The target is an OTU domain-containing protein from Streblomastix strix.

Target sequence: MRNIQVQTQNSVPDEIEIMRQEVQLIGGTVRNNRGMGNCLFYAIADQLHRLGVTAATVRRDTCQYLLDHMQENIELFDETESIENYGKRMQQNGEYGDRRLFRAICNLYHVRIRIRMVNNVTFEQGDDHDPIIEIGYVSRIHYVSIRFD

Starting nanobody, numbered sequentially along its chain: QVQLVESGGGSVQAGGSLRLSCAASGTISDLWLVGWFRQAPGKEREGVAALIVGTRLTYYADSVKGRFTVSLDNAKNTVYLQMNSLKPEDTALYYCAAIPRGSSLVTYESSYGYWGQGTQVTVSA

Predicted structure:
């Protein structure tokens, strides 16, 4: 019989709880999602709730923008996968989005993105004059929304 | 500071068309988002349509998709709401509202900082 002893205790990502605490100290809230491969797009849609967009809409429109503006993003891609193949694959529900989409998201929605990681490490993409949205990146795979109320 | 002035409201019969205007004082490129809202008597204000100024990307409430179109004329500092195939349930006071480019979007509450006074649209059966 499989013992649930260690898996249930240790399967919770420690980084999300660290981020909750760090964000709480600066007056914010982490909004998690059940996203699996859709997590980046859920996080972006939550930040852009004023537009009424869904994660599916964010994925579709971001991928279409990337495919329509490949030269602006070509340096983010190497020989392992072409930007065209990436963009077409990324249109499929459940495909994990990653940092190669950030410029397209910024240009599509005219926003600046702050990506927060544990220990208050941040990275920003986008124009300093554009309004900011904030997402968290935890456990090398998961994206969450960060709101301040 | 930006002031927004709506115009173009009026009375029409069902099936008719109206075009609302939202004229902005100052430079419209200093705005990030312009939204159209409406409020019918006894109901809460609801979002109708929105336009991201910098990209012209547009969004619509399901109740108006295919009938309403939002557009931007930079030269006139004006955002339009073209309303076609109007129905009696479209009767409401229509407002435009805007979010400046300098805003932070991380706040959970709406950050529409500028609102017009509204223009009445009445659609007869």
């Amino acid at each position: 019989m499989r013992n649930i002893q260690v898996q249930t205790q240790n399967s919770v990502p420690d980084e999300i709880e660290i981020m909750r605490q760090e964000v709480q100290l600066i007056g914010g809230t982490v909004r998690n999602n059940r996203g699996m491969g859709n997590c980046l797009f859920y996080a972006i849609a939550d930040q852009l709730h004023r537009l009424g967009v869904t994660a599916a809409t964010v994925r579709r429109d971001t991928c279409q923008y990337l495919l329509d503006h490949m030269q602006e993003n070509i340096e983010l891609f190497d020989e392992t996968e072409s930007i065209e193949n990436y963009g077409k694959r990324m249109q499929q529900n459940g495909e994990y989005g990653d940092r190669r989409l950030f410029r397209a998201i910024c240009n599509l929605y005219h926003v600046r993105i702050r990506i927060r990681m544990v220990n208050n490490v941040t990275f920003e993409q986008g124009d300093d004059h554009d309004p900011i949205i904030e997402i968290g990146y935890v456990s090398r795979i998961h994206y969450v929304s960060i709101r301040f109320d | 500071q930006v002031q927004l002035v709506e115009s173009g409201g009026g009375s029409v019969q069902a099936g008719g068309s109206l075009r609302l205007s939202c004229a902005a004082s100052g430079t419209i490129s200093d705005l990030w988002l312009v939204g159209w809202f409406r409020q019918a008597p006894g109901k809460e204000r609801e979002g109708v349509a929105a336009l991201i100024v910098g990209t012209r990307l547009t969004y619509y409430a399901d109740s108006v998709k295919g009938r309403f179109t939002v557009s931007l004329d930079n030269a006139k500092n004006t955002v339009y709401l073209q309303m076609n195939s109007l129905k009696p349930e479209d009767t409401a006071l229509y407002y435009c509202a805007a979010i400046p480019r300098g805003s932070s979007l991380v706040t959970y509450e709406s950050s529409y900082g500028y609102w017009g006074q509204g223009t009445q649209v009445t659609v007869s059966a």

All structures and binding outcomes described here are computational estimates, and none has been measured.

The first variant carries I99T, T107N and E109K in CDR3. Originally, I99 grazes target R50, the T107 backbone hydrogen-bonds to it, and E109 brushes target R50 and D149. The edits are predicted to boost binding, and the variant becomes the running best. T99 and N107 keep the old contacts, while K109 packs against target D149. Replacing a negative charge with a positive one beside an aspartate plausibly helps, although that edit is not isolated.

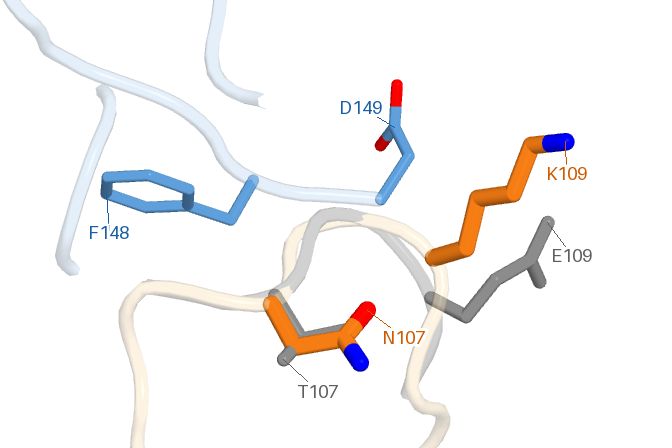
T107N and E109K near target F148 and D149, with old side chains gray, new ones orange and target residues blue. Here and below, any dashes link polar atoms that lie close in one sampled model; the discussion ignores those that don't recur across predictions.

Next come T55N in CDR2 and V106S and S111D in CDR3. T55 bonds to the target's L108 backbone and rests on its H110; V106 lies against target I132, I133, E134 and F148; S111 skims target R50. Predicted binding is boosted, and all three edits are carried forward. N55 preserves the threonine's contacts, and S106 sheds packing but still pairs backbones with F148. New backbone hydrogen bonds, from binder D111 to target R50 and binder S103 to target I132, may outweigh that loss.

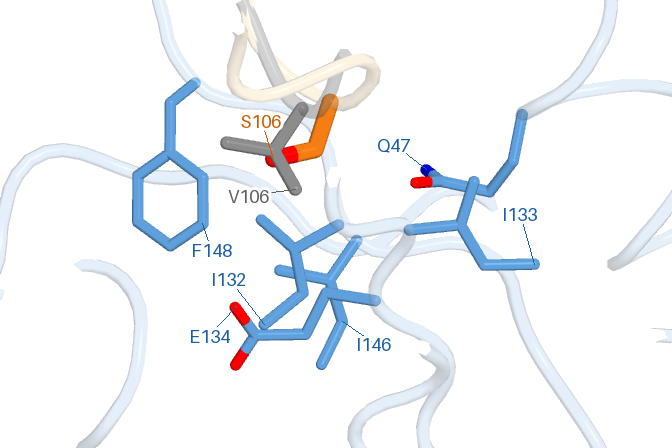
V106S beside target I132, I133, E134 and F148.

N55R, L105G and Y112T alter the asparagine beside target L108 and H110, a leucine lying against target R50 and P131 to I133, and a tyrosine that also holds R50. This combination is predicted to diminish binding sharply. No reliable pose emerges, so the new contacts are unknown. Glycine would remove the leucine's nonpolar surface and loosen CDR3, which is one possible cause.

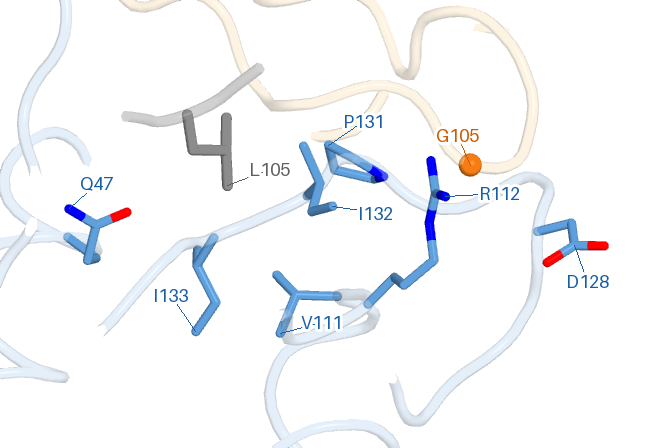
L105G laid onto the earlier pose, near target P131, I132 and I133.

S110A and D111M replace neighboring CDR3 residues whose backbones hydrogen-bond to target R50. Relative to the running best, the pair is predicted to diminish binding. Both bonds survive and M111 adds packing on target H49 and R50, but binder Y59 loses its hydrogen bonds to target D61 and Y109. The cost may therefore arise elsewhere in the interface.

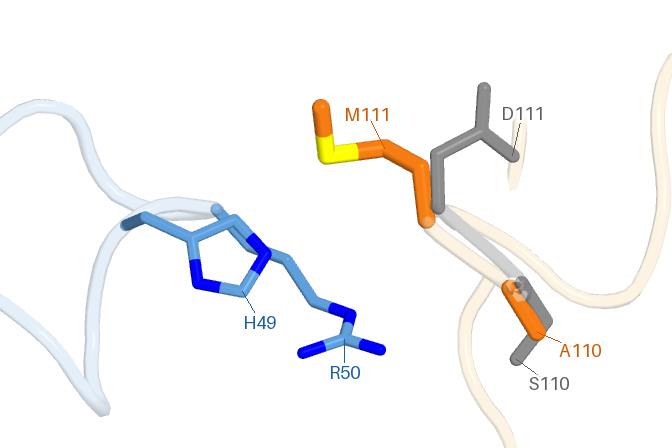
D111M and S110A beside target H49 and R50.

The next variant combines R101H, S103Y and Y108N. R101 contacts target H129 and forms a salt bridge with target D130, and S103 pairs backbones with target I132. Y108 bonds to the target's D46, Q47 and F148 and leans on its H49 and R147. Diminished binding is predicted. H101 retains H129 without the salt bridge, Y103 loses the backbone pairing, and N108 gives up D46, Q47 and H49 while gaining a bond to target D149. Any of these losses could contribute.

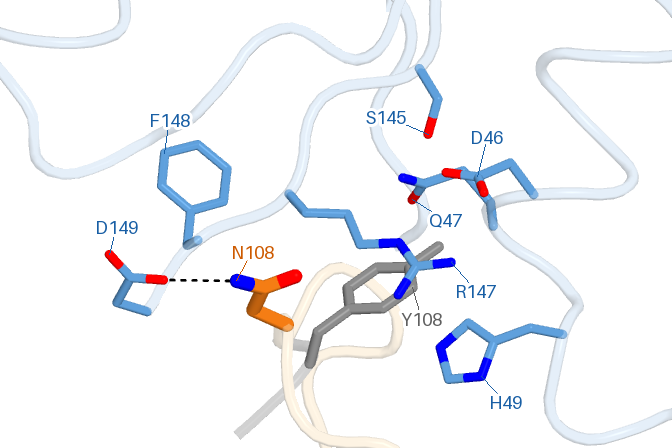
Y108N among target D46, H49, R147, F148 and D149.

L33Y, R101D and S103T change a CDR1 leucine resting on target R50 and L51, along with the partners of target D130 and I132. The prediction is for greatly diminished binding, and the binder cannot be placed with confidence. Aspartate could be repelled by D130, and tyrosine may be too bulky for the leucine's space.

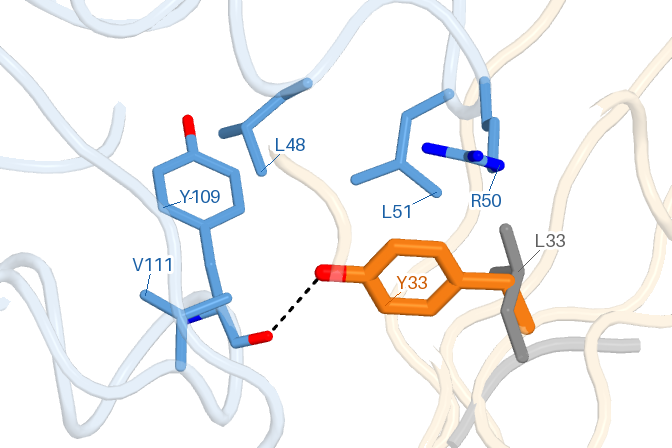
L33Y near target L48, R50 and L51.

In the variant with G54A, N55D and L105M, the original glycine grazes target H110, the asparagine bonds to the target's L108 backbone, and the leucine spans target R50 and P131 to I133. Together the edits are predicted to diminish binding strongly. A54 and D55 both contact H110 and M105 packs broadly, but the hydrogen bonds to L108 and R50 disappear. Unlike asparagine, aspartate cannot donate a side-chain hydrogen bond to a backbone carbonyl, which may explain part of the decline.

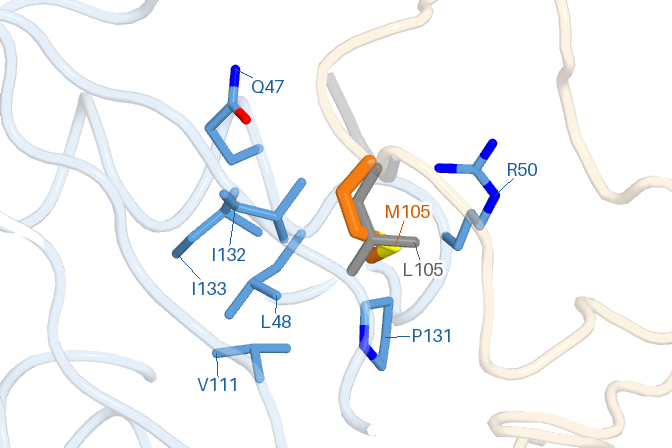
L105M among target L48, R50, P131, I132 and I133.

G54P, R101K and Y112W replace the glycine near target H110, the arginine bridging to target D130 and the tyrosine on target R50. Predicted binding is essentially unchanged, and the running best stands. P54 packs against H110, K101 loses the salt bridge, and W112 stays on R50 without a hydrogen bond. Gains and losses may cancel, and the salt bridge appears dispensable in this combination.

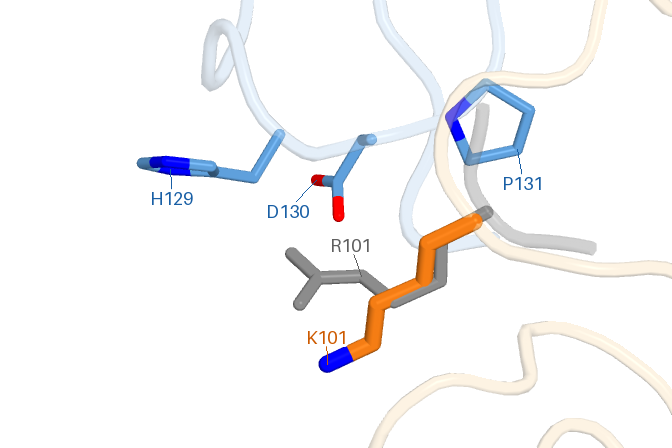
R101K beside target H129, D130 and P131.

R101N and Y112K revisit the binder's contacts with target H129, D130 and R50. These edits are predicted to diminish binding severely, leaving no dependable pose. Asparagine cannot form a salt bridge, and lysine would put a positive charge beside R50 in place of an aromatic ring. The contrast with the preceding variant suggests that the ring at 112, the charge at 101, or both are useful.

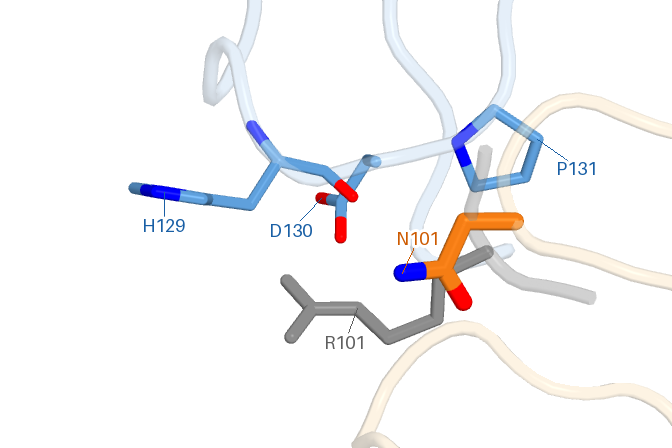
R101N laid onto the earlier pose, near target H129, D130 and P131.

Another variant introduces I52S, S104D and S110T. I52 in CDR2 sits against target L51 and Y109, S104 brushes target R50 and I132, and the S110 backbone bonds to R50. Binding is predicted to be much diminished. D104 packs on I132 and T110 keeps its bond, but S52 has no stable contact, and binder L57 and Y59 lose interactions with target Y109. A small polar residue probably undermines this hydrophobic cluster.

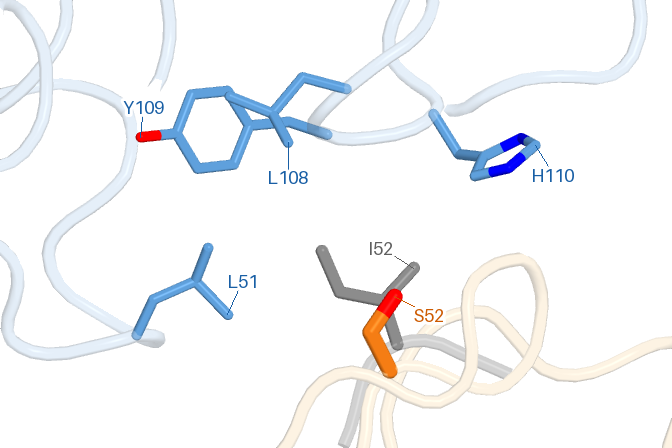
I52S near target L51, L108, Y109 and H110.

G54A and S103V change the glycine that skims target H110 and the serine that pairs backbones with target I132. The two are predicted to boost binding and join the running best. A54 and binder I52 now pack against H110, V103 keeps the pairing, and binder S106 gains bonds to target Q47 and E134, although binder D111 loses its bond to target R50. A closer fit is the likely reason. The same gains accompanied G54A alongside N55D and L105M, so they do not guarantee a better prediction.

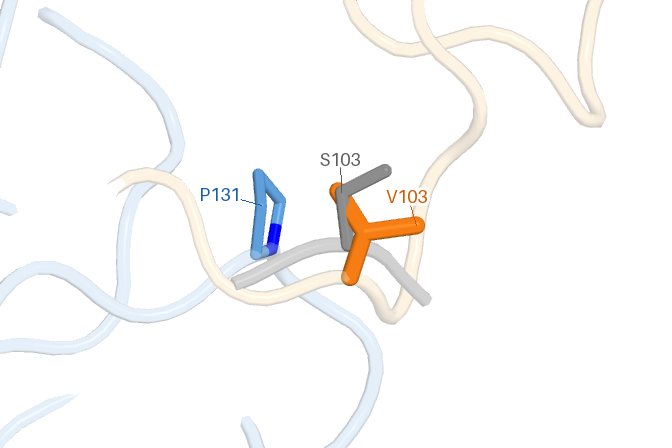
S103V beside target P131.

Y108R and Y112F replace two tyrosines, the first lying on target H49 and R147, the second packing and hydrogen-bonding at target R50. Little change in binding is predicted, and neither edit is kept. R108 retains the backbone pairing with target F148 but brings its charge close to R147. F112 still packs on R50, with which binder D111 gains a salt bridge, perhaps offsetting the repulsion and the lost hydroxyl.

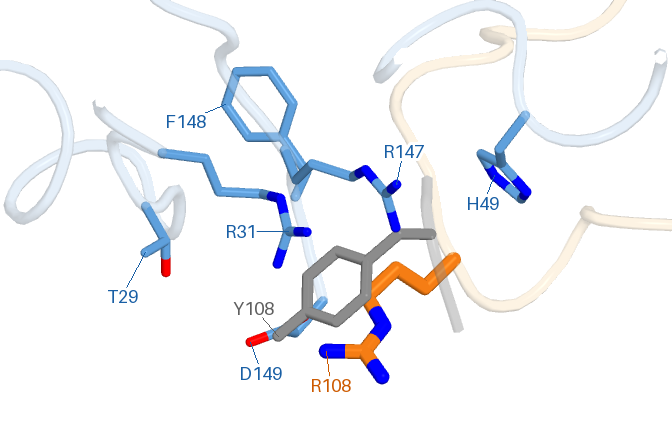
Y108R near target H49, R147, F148 and D149.

L33M, G102E and S106K follow. L33 rests on target R50 and L51, G102 skirts the target's H129 to P131 loop, and S106 bonds to target Q47, E134 and F148. The set is predicted to diminish binding greatly. Without a trustworthy pose the cause is uncertain, but glutamate would approach the target's acidic D130, and lysine may not fit where serine does.

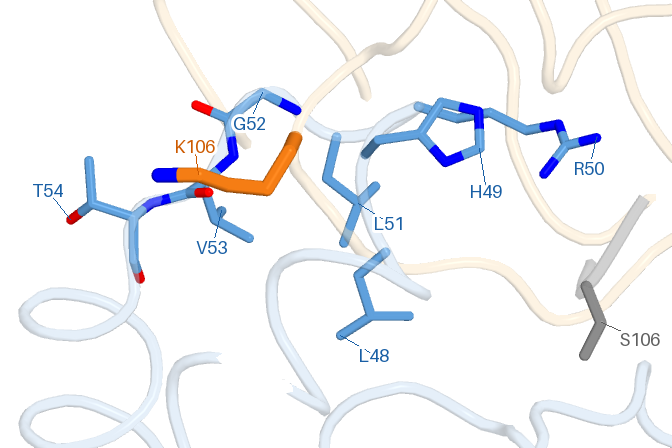
S106K laid onto the earlier pose, with target H49, R50 and L51.

L33R, G102F and Y108R alter the same leucine and glycine, plus the tyrosine on target H49 and R147. Here too, predicted binding diminishes steeply and no convincing pose is found. Because Y108R was tolerated alongside Y112F, suspicion falls on the other edits: R33 could repel target R50, and F102 could crowd the target loop.

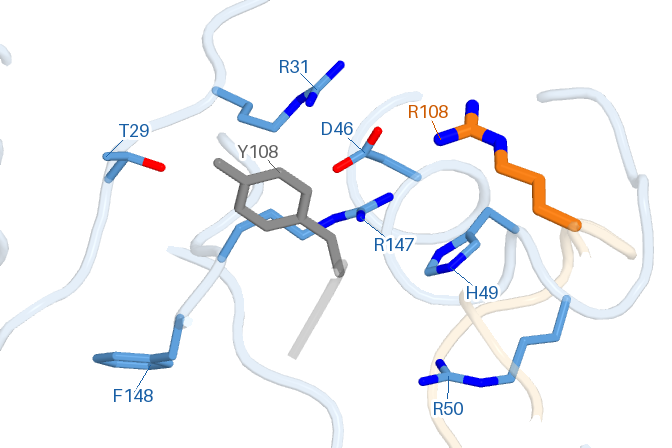
Y108R laid onto the earlier pose, near target H49, R147 and F148.

R101L, G102V and S110E replace the salt-bridge partner of target D130, the adjacent glycine, and a serine now only grazing target R50. They are predicted to diminish binding markedly, with no reliable placement of the binder. Every variant replacing G102 shares this outcome, suggesting a need for glycine's size or flexibility, though each carries other edits.

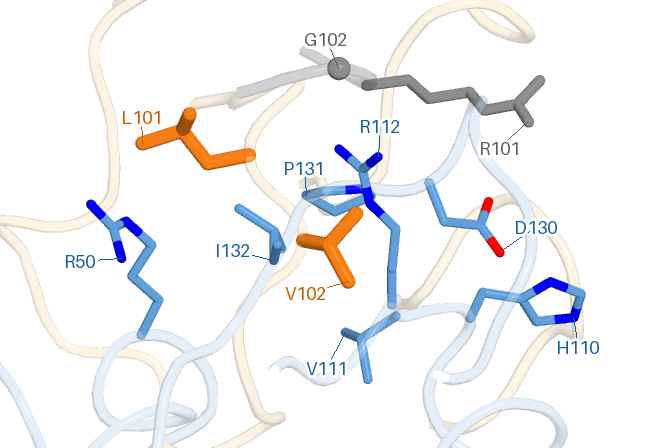
G102V and R101L laid onto the earlier pose, near target R50, D130 and P131.

W32F, L57V and R101G span all three CDRs. W32 nestles among target L48, L51, H110, V111 and P131 and bonds to the target backbone at Y109 and H110. L57 covers target L108 and Y109, and R101 engages target H129 and D130. Predicted binding is heavily diminished. F32 keeps only H110, V111 and P131, V57 scarcely reaches L108, and G101 has no lasting contact. The smaller side chains probably leave gaps, and phenylalanine lacks tryptophan's hydrogen-bond donor.

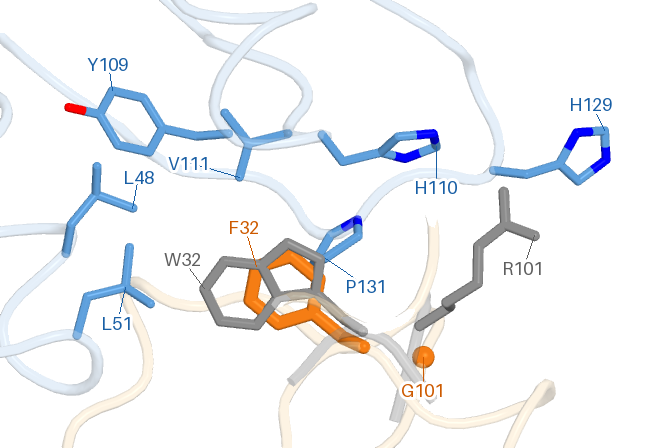
W32F and R101G among target L48, L51, H110, H129 and P131.

I52T, L105T and S106R change the isoleucine on target L51, Y109 and H110, the leucine on target R50, P131 and I133, and the serine bonded to target Q47, E134 and F148. This variant is predicted to diminish binding substantially. T52 holds only L51, and T105 merely brushes target I132. R106 forms a salt bridge with E134 but approaches target R114 and R116. Lost packing and charge repulsion likely outweigh the new bridge.

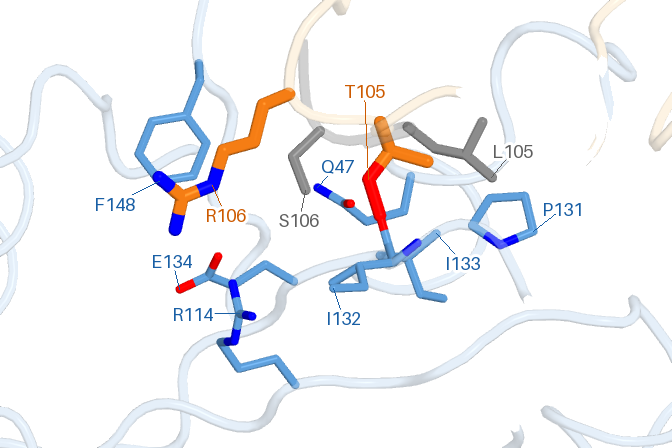
S106R and L105T near target R114, I132, E134 and F148.

The best design overall therefore carries G54A, T55N, I99T, S103V, V106S, T107N, E109K and S111D. Together these are predicted to boost binding greatly over the start, with a confidently modelled interface.

Final sequence: QVQLVESGGGSVQAGGSLRLSCAASGTISDLWLVGWFRQAPGKEREGVAALIVANRLTYYADSVKGRFTVSLDNAKNTVYLQMNSLKPEDTALYYCAATPRGVSLSNYKSDYGYWGQGTQVTVSA

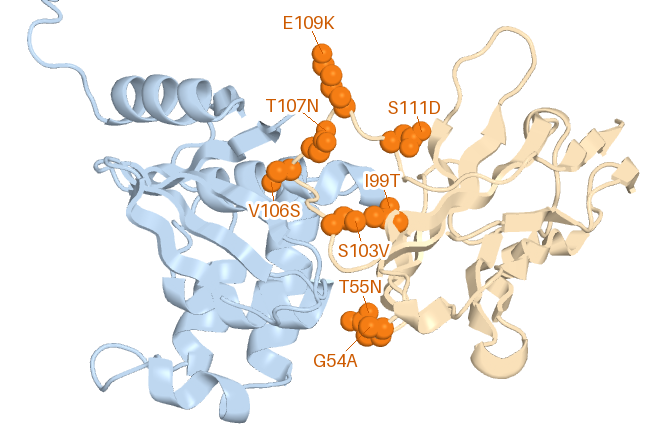
The final complex, with the target pale blue, the binder pale orange and side chains that differ from the start as orange spheres.

The predictions favor a binder that covers the target's L48, L51 and L108 to H110 with large, mostly nonpolar side chains: W32, L33, I52, L57 and Y59. Beside these, they favor a compact nonpolar residue at binder position 54 and a neutral hydrogen-bond donor at 55. In CDR3, the preferred design pairs backbones with target I132 through positions 103 and 105, and with target F148 through 106 and 108, using leucine at 105 for packing and serine at 106 for hydrogen bonds. It also places an aromatic ring at 112 against target R50, and positive residues at 101 and 109 near target D130 and D149.

The predictions disfavor shrinking binder residues 32, 52 or 105, replacing L33 or G102, putting long basic side chains at 106, and bringing like charges toward target R50 or D130. Because every variant combines edits, these preferences for individual positions remain inferences.